Our target is a bacterial protein containing an Activator of Hsp90 ATPase homologue 1/2-like C-terminal domain. The site has a helical part, running from Y137 through F144 to K151, and a loop part that includes Q40, T41 and F57 to D60 only after we lay out the sequences do those numbers mean much, so here they are.

The target: MNNQMKITDKKIIITKEVNLPIQRAYELWSTTKGTSELFQTETDIELTPFGKYEIYFILDGNEGERGSETSKVLSFVPNEMISFTWNAPPSYPYVRNHSYQTHVIIRFYKLNDSKTKVELIHHAWPEGDAWDQVFDYFTKAWEFVMTNMTKIKE

The starting design, an 84-residue minibinder: SKEEELEELLKKVVKEAKEELEKRGVDLRKFLKQIERLLSSALEVADEVEVDIEIDEEEDSVNLSIIGRDEDGEEIFSFEKRIK

Predicted structure:
Amino acid sequence: MNNQMKITDKKIIITKEVNLPIQRAYELWSTTKGTSELFQTETDIELTPFGKYEIYFILDGNEGERGSETSKVLSFVPNEMISFTWNAPPSYPYVRNHSYQTHVIIRFYKLNDSKTKVELIHHAWPEGDAWDQVFDYFTKAWEFVMTNMTKIKE
Amino acid sequence: SKEEELEELLKKVVKEAKEELEKRGVDLRKFLKQIERLLSSALEVADEVEVDIEIDEEEDSVNLSIIGRDEDGEEIFSFEKRIK
């Protein structure tokens, strides 16, 4: 066995409760309209295995440098989960341009007809300083996104 | 307080961007509600929040950036919204 990249068991885990029915919470992460509301920017979500999962955080960037380009849907179970690949901002070029991508899982748990528990898991992190830097970045960036999610009503 | 910081950041957005956003037909009330939510979330997560507004004449756009920083001043996230 000789492997330059070993996948660790490191995880970013963030859990929040939202005042939304479970279908609405699922749609926030699984549709173009929902993700545009959640991330408050332009998005392109193709809900099919290996479909686009692109969120454009930097709209005036060159094509391919606007956000989560090359991220793909992995699997989804309506109202239960969606998973997709993820990379890094352009400021982390080693990770962003790498052929390997980390994985994000979003899980949904019904608390009642108007309240949902949403759990984000960002995992499958390789060993290495460059990956650790991106891990640290997303620990705070996902907290920002998940906190903003809790403020969405209806 | 976080509430006072939020109000000051919103005042900055209005002061620096209102005229250009109105020229572009942007519903200012809807826009500010969205920005308020982002800024409120940013203030909960970061020790320092900066807002930068830039009129980009080449792209004919208003660019708004929200930057969160930790207590040492290191950027922990950033968000950019471009309005054309």

The binder meets the site with its second helix and third strand. Every structure, and every gain, loss or tie you will hear about, is computed rather than measured. Each round modifies the best design so far, which we call the reference.

## Round 1: I76L

We begin on the binder's strand, where I76 rests against the target's K140. I76L is predicted to strengthen binding and becomes the reference. Leucine touches the same lysine, so the contacts don't explain the gain; perhaps its shape better suits the lysine's hydrocarbon stem.

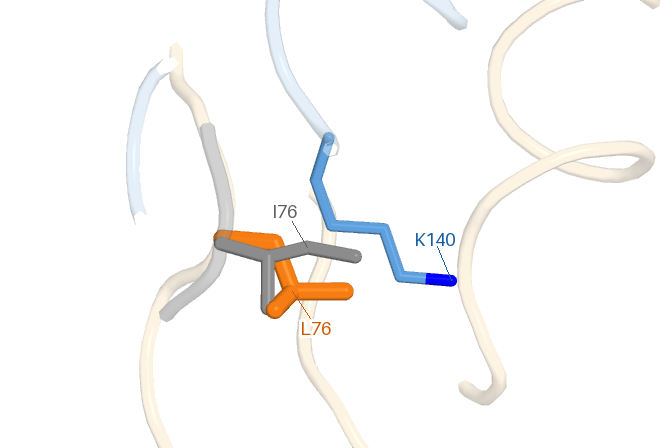
I76L beside target K140, with the old side chain gray, the new one orange and the target's residues blue. Only one of the repeated predictions is pictured each time, with dashes for its possible hydrogen bonds; the text counts only contacts that most of the models share.

## Round 2: E80Q

Further along the strand, E80 lies near a like charge, the target's D60. We evaluate E80Q, which neither appreciably helps nor hurts predicted binding, so the reference stays. Glutamine only grazes target F57, I58 and D60. Removing the charge apparently buys little in this pose.

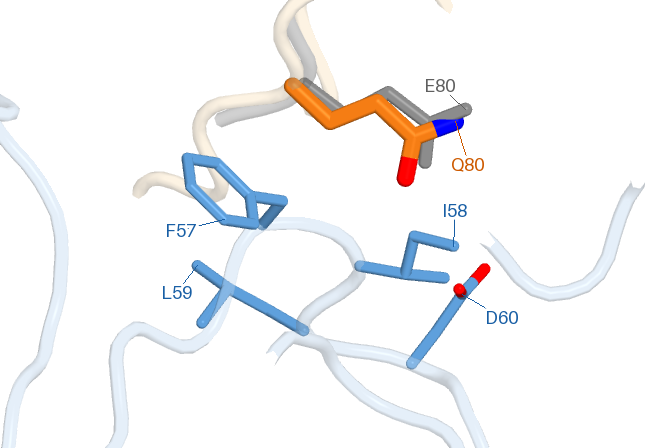
E80Q with target F57, I58, L59 and D60.

## Round 3: E44Y

On the binder's helix, E44 lies against target T147 and forms a salt bridge with target K151. The E44Y variant's computed affinity falls far below the reference's, and we discard it. No reliable pose emerges. Tyrosine cannot form the salt bridge, and its ring may fit poorly.

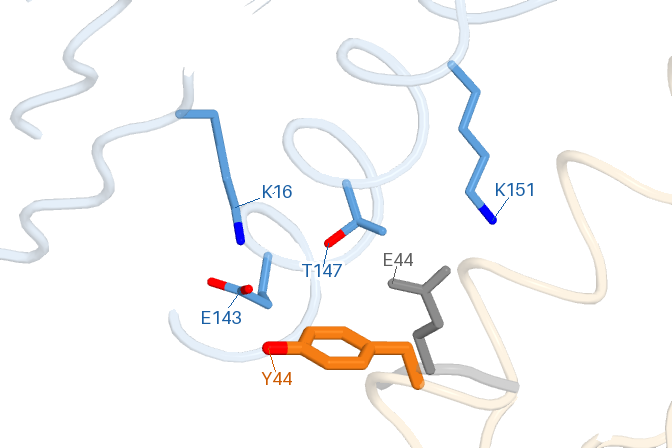
E44Y with target K16, E143, T147 and K151.

## Round 4: F79V

The strand's F79 leans on the target's Q40. In silico, F79V should raise affinity, and we carry it forward. Valine touches target F144 instead, while binder Q34 and R37 lose their hydrogen bonds to Q40. A compact hydrophobic group against that aromatic ring seems to be worth the trade.

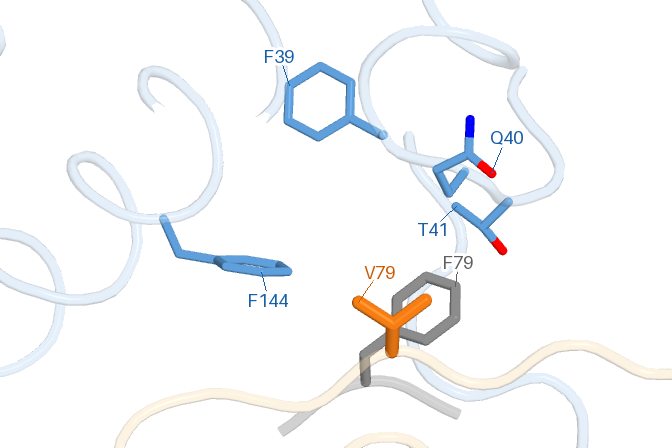
F79V with target F39, Q40, T41 and F144.

## Round 5: E80Q

We return to E80, which in the present reference only skims target Q40, T41 and F57 to L59. Here E80Q strengthens predicted binding, and we keep it. Glutamine hydrogen-bonds to the backbone of target L59, though binder S40 loses touch with target K151. The same change was neutral before F79V, so valine may position the strand where the amide can reach a partner.

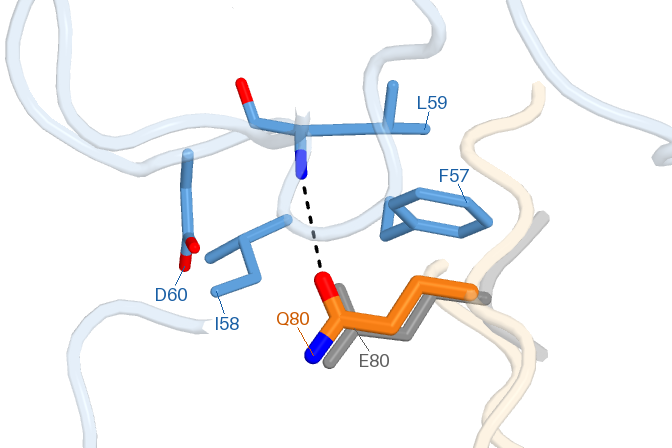
E80Q with target F57, I58, L59 and D60.

## Round 6: E75L+F77W

E75, in a binder loop, brushes target Y137, while the strand's F77 sits against target A141 and F144. We evaluate E75L+F77W, which badly hurts predicted binding and is dropped. The pose is too uncertain to read. Tryptophan may be too large here, but we cannot separate its effect from leucine's.

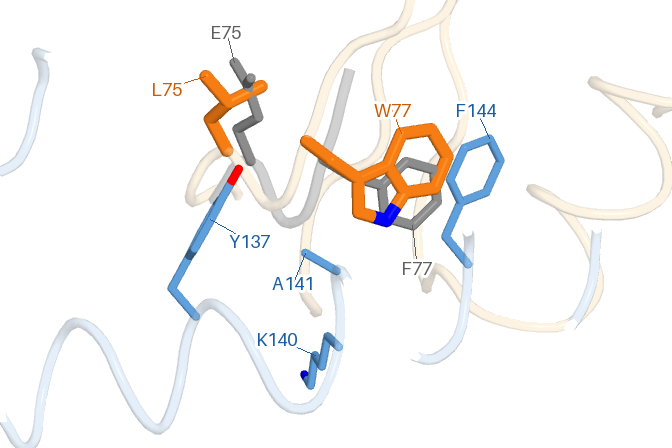
E75L+F77W with target Y137, K140, A141 and F144.

## Round 7: E44D

Now we shorten the binder's E44, the partner of target T147 and K151, while keeping its charge. The E44D variant's modelled affinity declines sharply, so glutamate stays. Yet aspartate retains the packing and the salt bridge, and binder R37 and S40 even gain contacts with target I152 and K151, respectively. The contacts don't account for this loss. Aspartate's lower tendency to form helices is one possibility.

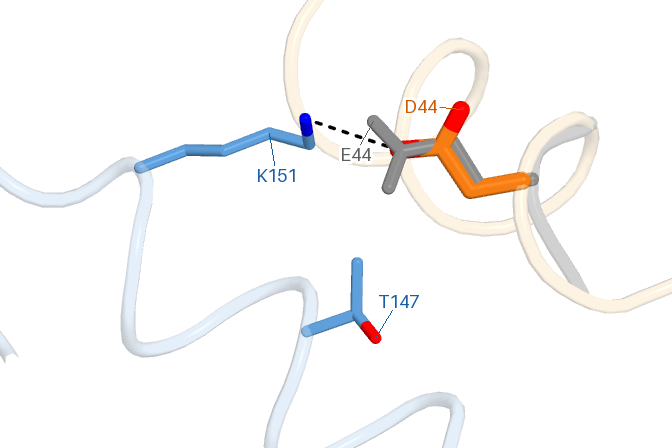
E44D with target T147 and K151.

## Round 8: Q34Y+S41G

On the helix, Q34 hardly reaches target Q40, whereas S41 nestles against target F144, T147 and N148, hydrogen-bonding to N148. In silico, Q34Y+S41G should greatly lower affinity, and we set it aside. There is no dependable pose. Glycine removes the hydroxyl and may loosen the helix, though tyrosine could also be responsible.

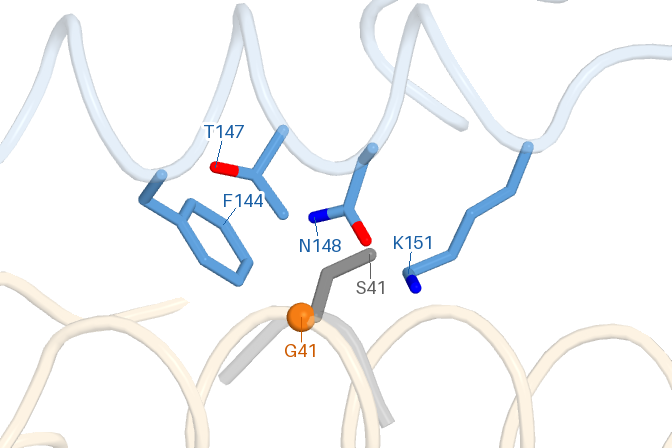
S41G with target F144, T147, N148 and K151.

## Round 9: F77L

The binder's F77, against target A141 and F144, now changes alone. F77L is predicted to weaken binding severely and is not kept. Leucine reaches F144 but no longer A141. Binder Q34 and R37 regain hydrogen bonds to target Q40, while binder Q80 and K81 lose theirs to target L59 and the Q40 side chain. Phenylalanine probably fills this space in a way that also seats the strand.

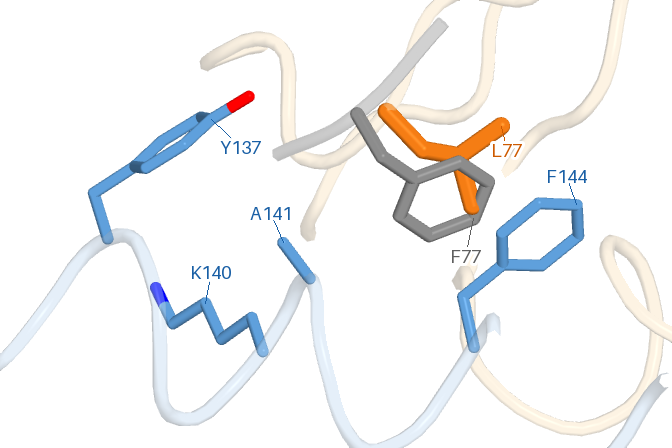
F77L with target Y137, K140, A141 and F144.

## Round 10: E44F

Back on the helix, E44 still meets target T147 and pairs with K151. We evaluate E44F, which greatly hurts computed binding, so the reference stands. As with tyrosine, no trustworthy pose appears. A neutral ring is presumably a poor substitute for a flexible acid beside lysine.

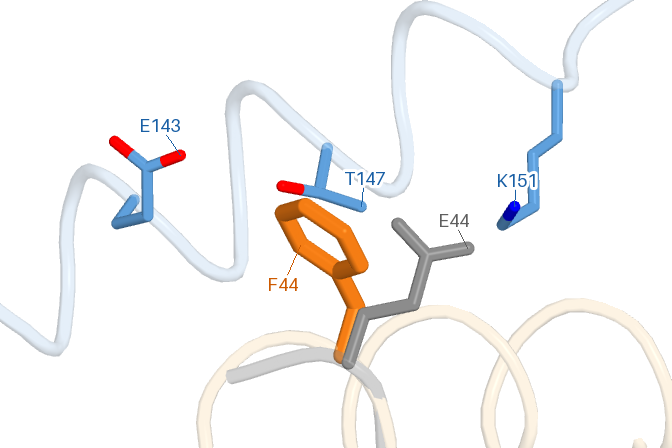
E44F, laid onto the earlier design's pose, with target E143, T147 and K151.

## Round 11: Q34N+R37M

The helix's Q34 just grazes target Q40, and R37 lies against target K151. The Q34N+R37M variant's predicted affinity improves over the reference, and we adopt both changes. Asparagine remains peripheral, while methionine spreads across target N148, K151 and I152. Replacing a positive charge beside lysine with a flexible hydrophobic chain is a plausible benefit, but neither change is tested alone.

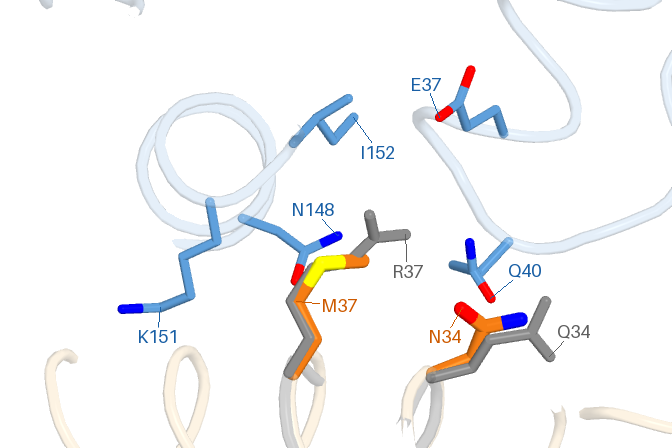
Q34N+R37M with target E37, Q40, N148, K151 and I152.

## Round 12: V79L

On the strand, V79 touches target F144. In silico, V79L should lower affinity, so valine stays. Leucine trades F144 for target Q40 and T41, and binder Q80 gains contact with target I58. Like the original phenylalanine, this larger residue ends up against the polar loop, which suggests that valine's size suits the spot beside F144.

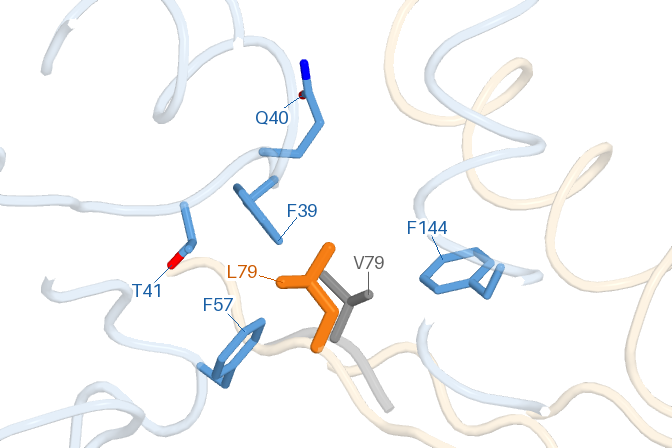
V79L with target F39, Q40, T41, F57 and F144.

## Round 13: S41T

Next we add a methyl group to the binder's S41, which touches target F144 and T147 and hydrogen-bonds to N148. S41T greatly weakens modelled binding, and we drop it. Threonine preserves those contacts, and binder S40 gains a hydrogen bond to target K151. But binder M37 leaves target N148, E44 leaves T147, and Q80 loses its bond to L59. The extra bulk may nudge the whole binder out of place.

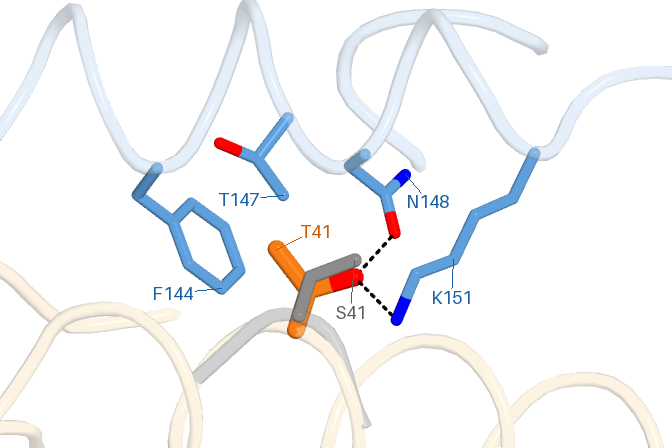
S41T with target F144, T147, N148 and K151.

## Round 14: S41L+R82K

Here we alter the same serine, beside target F144, T147 and N148, together with the strand's R82, which touches target L59 and hydrogen-bonds to its backbone. We evaluate S41L+R82K, which heavily hurts predicted binding and goes no further. The pose is unresolved. Crowding by leucine would fit the threonine result, but lysine's share is unknown.

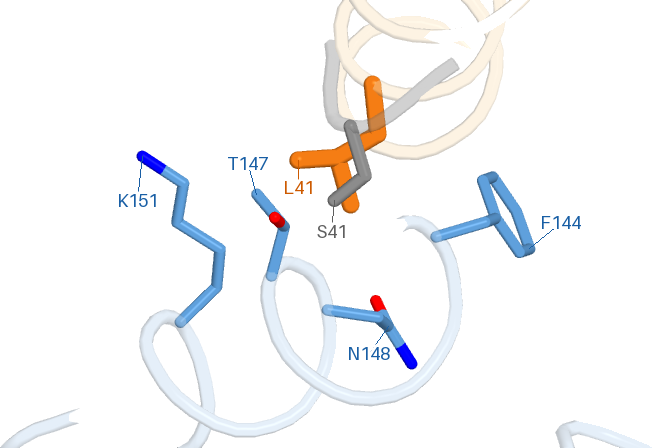
S41L with target F144, T147, N148 and K151.

## Round 15: L38K

The helix's L38 rests on target Q40. The L38K variant's computed affinity drops far below the reference's, so we retain leucine. With no credible pose, we can only suspect that lysine brings a charge into a sheltered position or disturbs the binder's own packing.

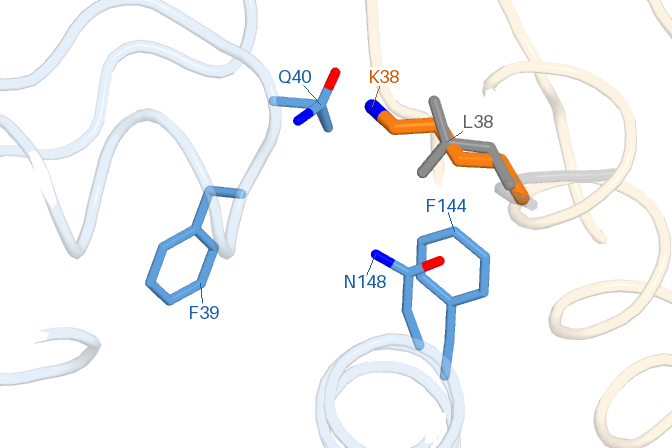
L38K with target F39, Q40, F144 and N148.

## Round 16: E44K

Now we reverse the charge of the binder's E44, beside target T147 and K151. In silico, E44K should lower affinity substantially, and we discard it. The salt bridge disappears and lysine scarcely touches T147. Binder S40 and V45 gain contacts with target K151 and K140, respectively, while binder M37 loses target N148. Repulsion from K151 is a likely contributor, although aspartate showed that the charge alone is not enough.

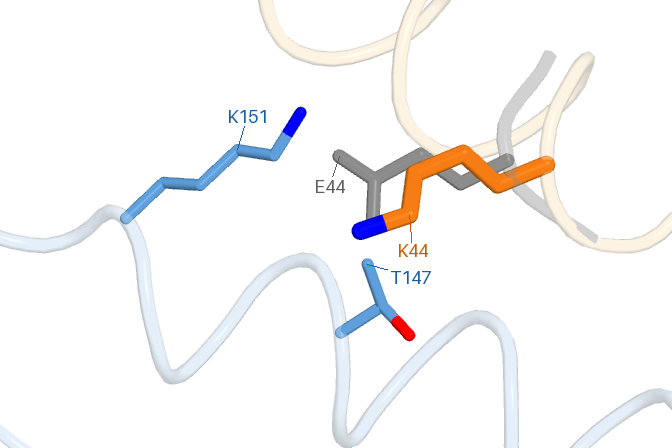
E44K with target T147 and K151.

## Round 17: A42D

The helix's small A42 sits against target F144. A42D is predicted to weaken binding drastically, and alanine stays. No convincing pose is found. Pressing a carboxylate against an aromatic face probably costs it water without offering a polar partner.

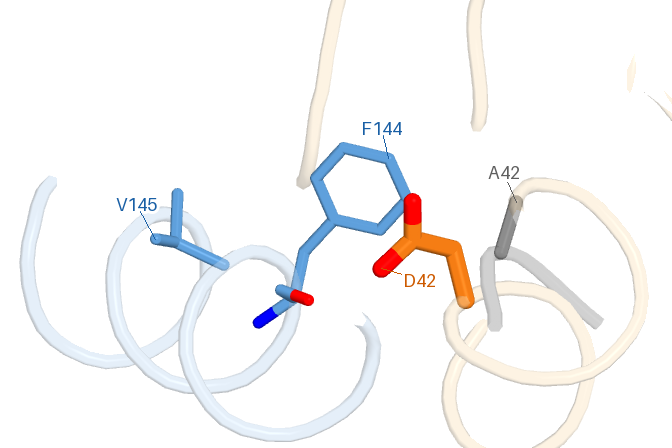
A42D, laid onto the earlier design's pose, with target F144 and V145.

## What the predictions favor

The best design is the reference from round 11, carrying Q34N+R37M+I76L+F79V+E80Q. Its interface is modelled with confidence, and its predicted binding is far better than the starting design's.

Its sequence: SKEEELEELLKKVVKEAKEELEKRGVDLRKFLKNIEMLLSSALEVADEVEVDIEIDEEEDSVNLSIIGRDEDGEELFSVQKRIK

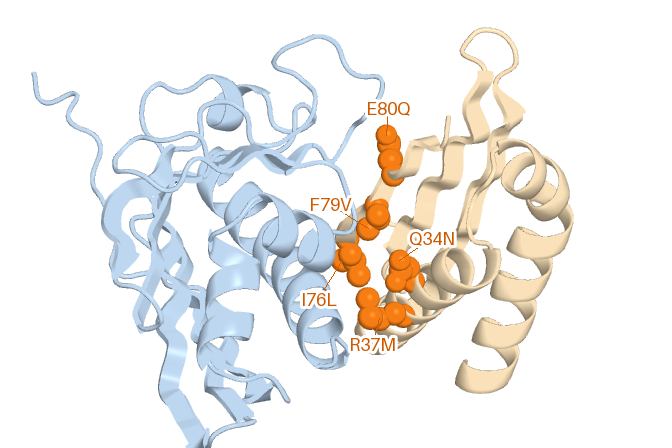
The whole final complex, with the target pale blue, the binder pale orange and the side chains that differ from the start as orange spheres.

So what does this target want? The predictions favor a close, mostly hydrophobic fit around its F144, supplied by binder A42, V45, F77 and V79. Position 77 does best with phenylalanine, and 79 with compact valine. Binder S41 completes that surface, small enough to fit while hydrogen-bonding to target N148.

Around this center, they favor glutamate at binder position 44 facing target K151, leucine at 76 against target K140, and leucine at 38 against target Q40. Methionine at 37 covers target N148, K151 and I152, with the caveat that it arrived alongside N34. The target's loops take hydrogen bonds: binder K81 reaches Q40, while binder R82 and Q80 reach the L59 backbone, glutamine helping only once V79 is present.

The predictions argue against lysine at binder position 38, an acid at 42, extra bulk at 41 or 79, and rings or a positive charge at 44. Be wary even of conservative swaps: E44D and S41T keep their own contacts, yet both are predicted to bind far more weakly.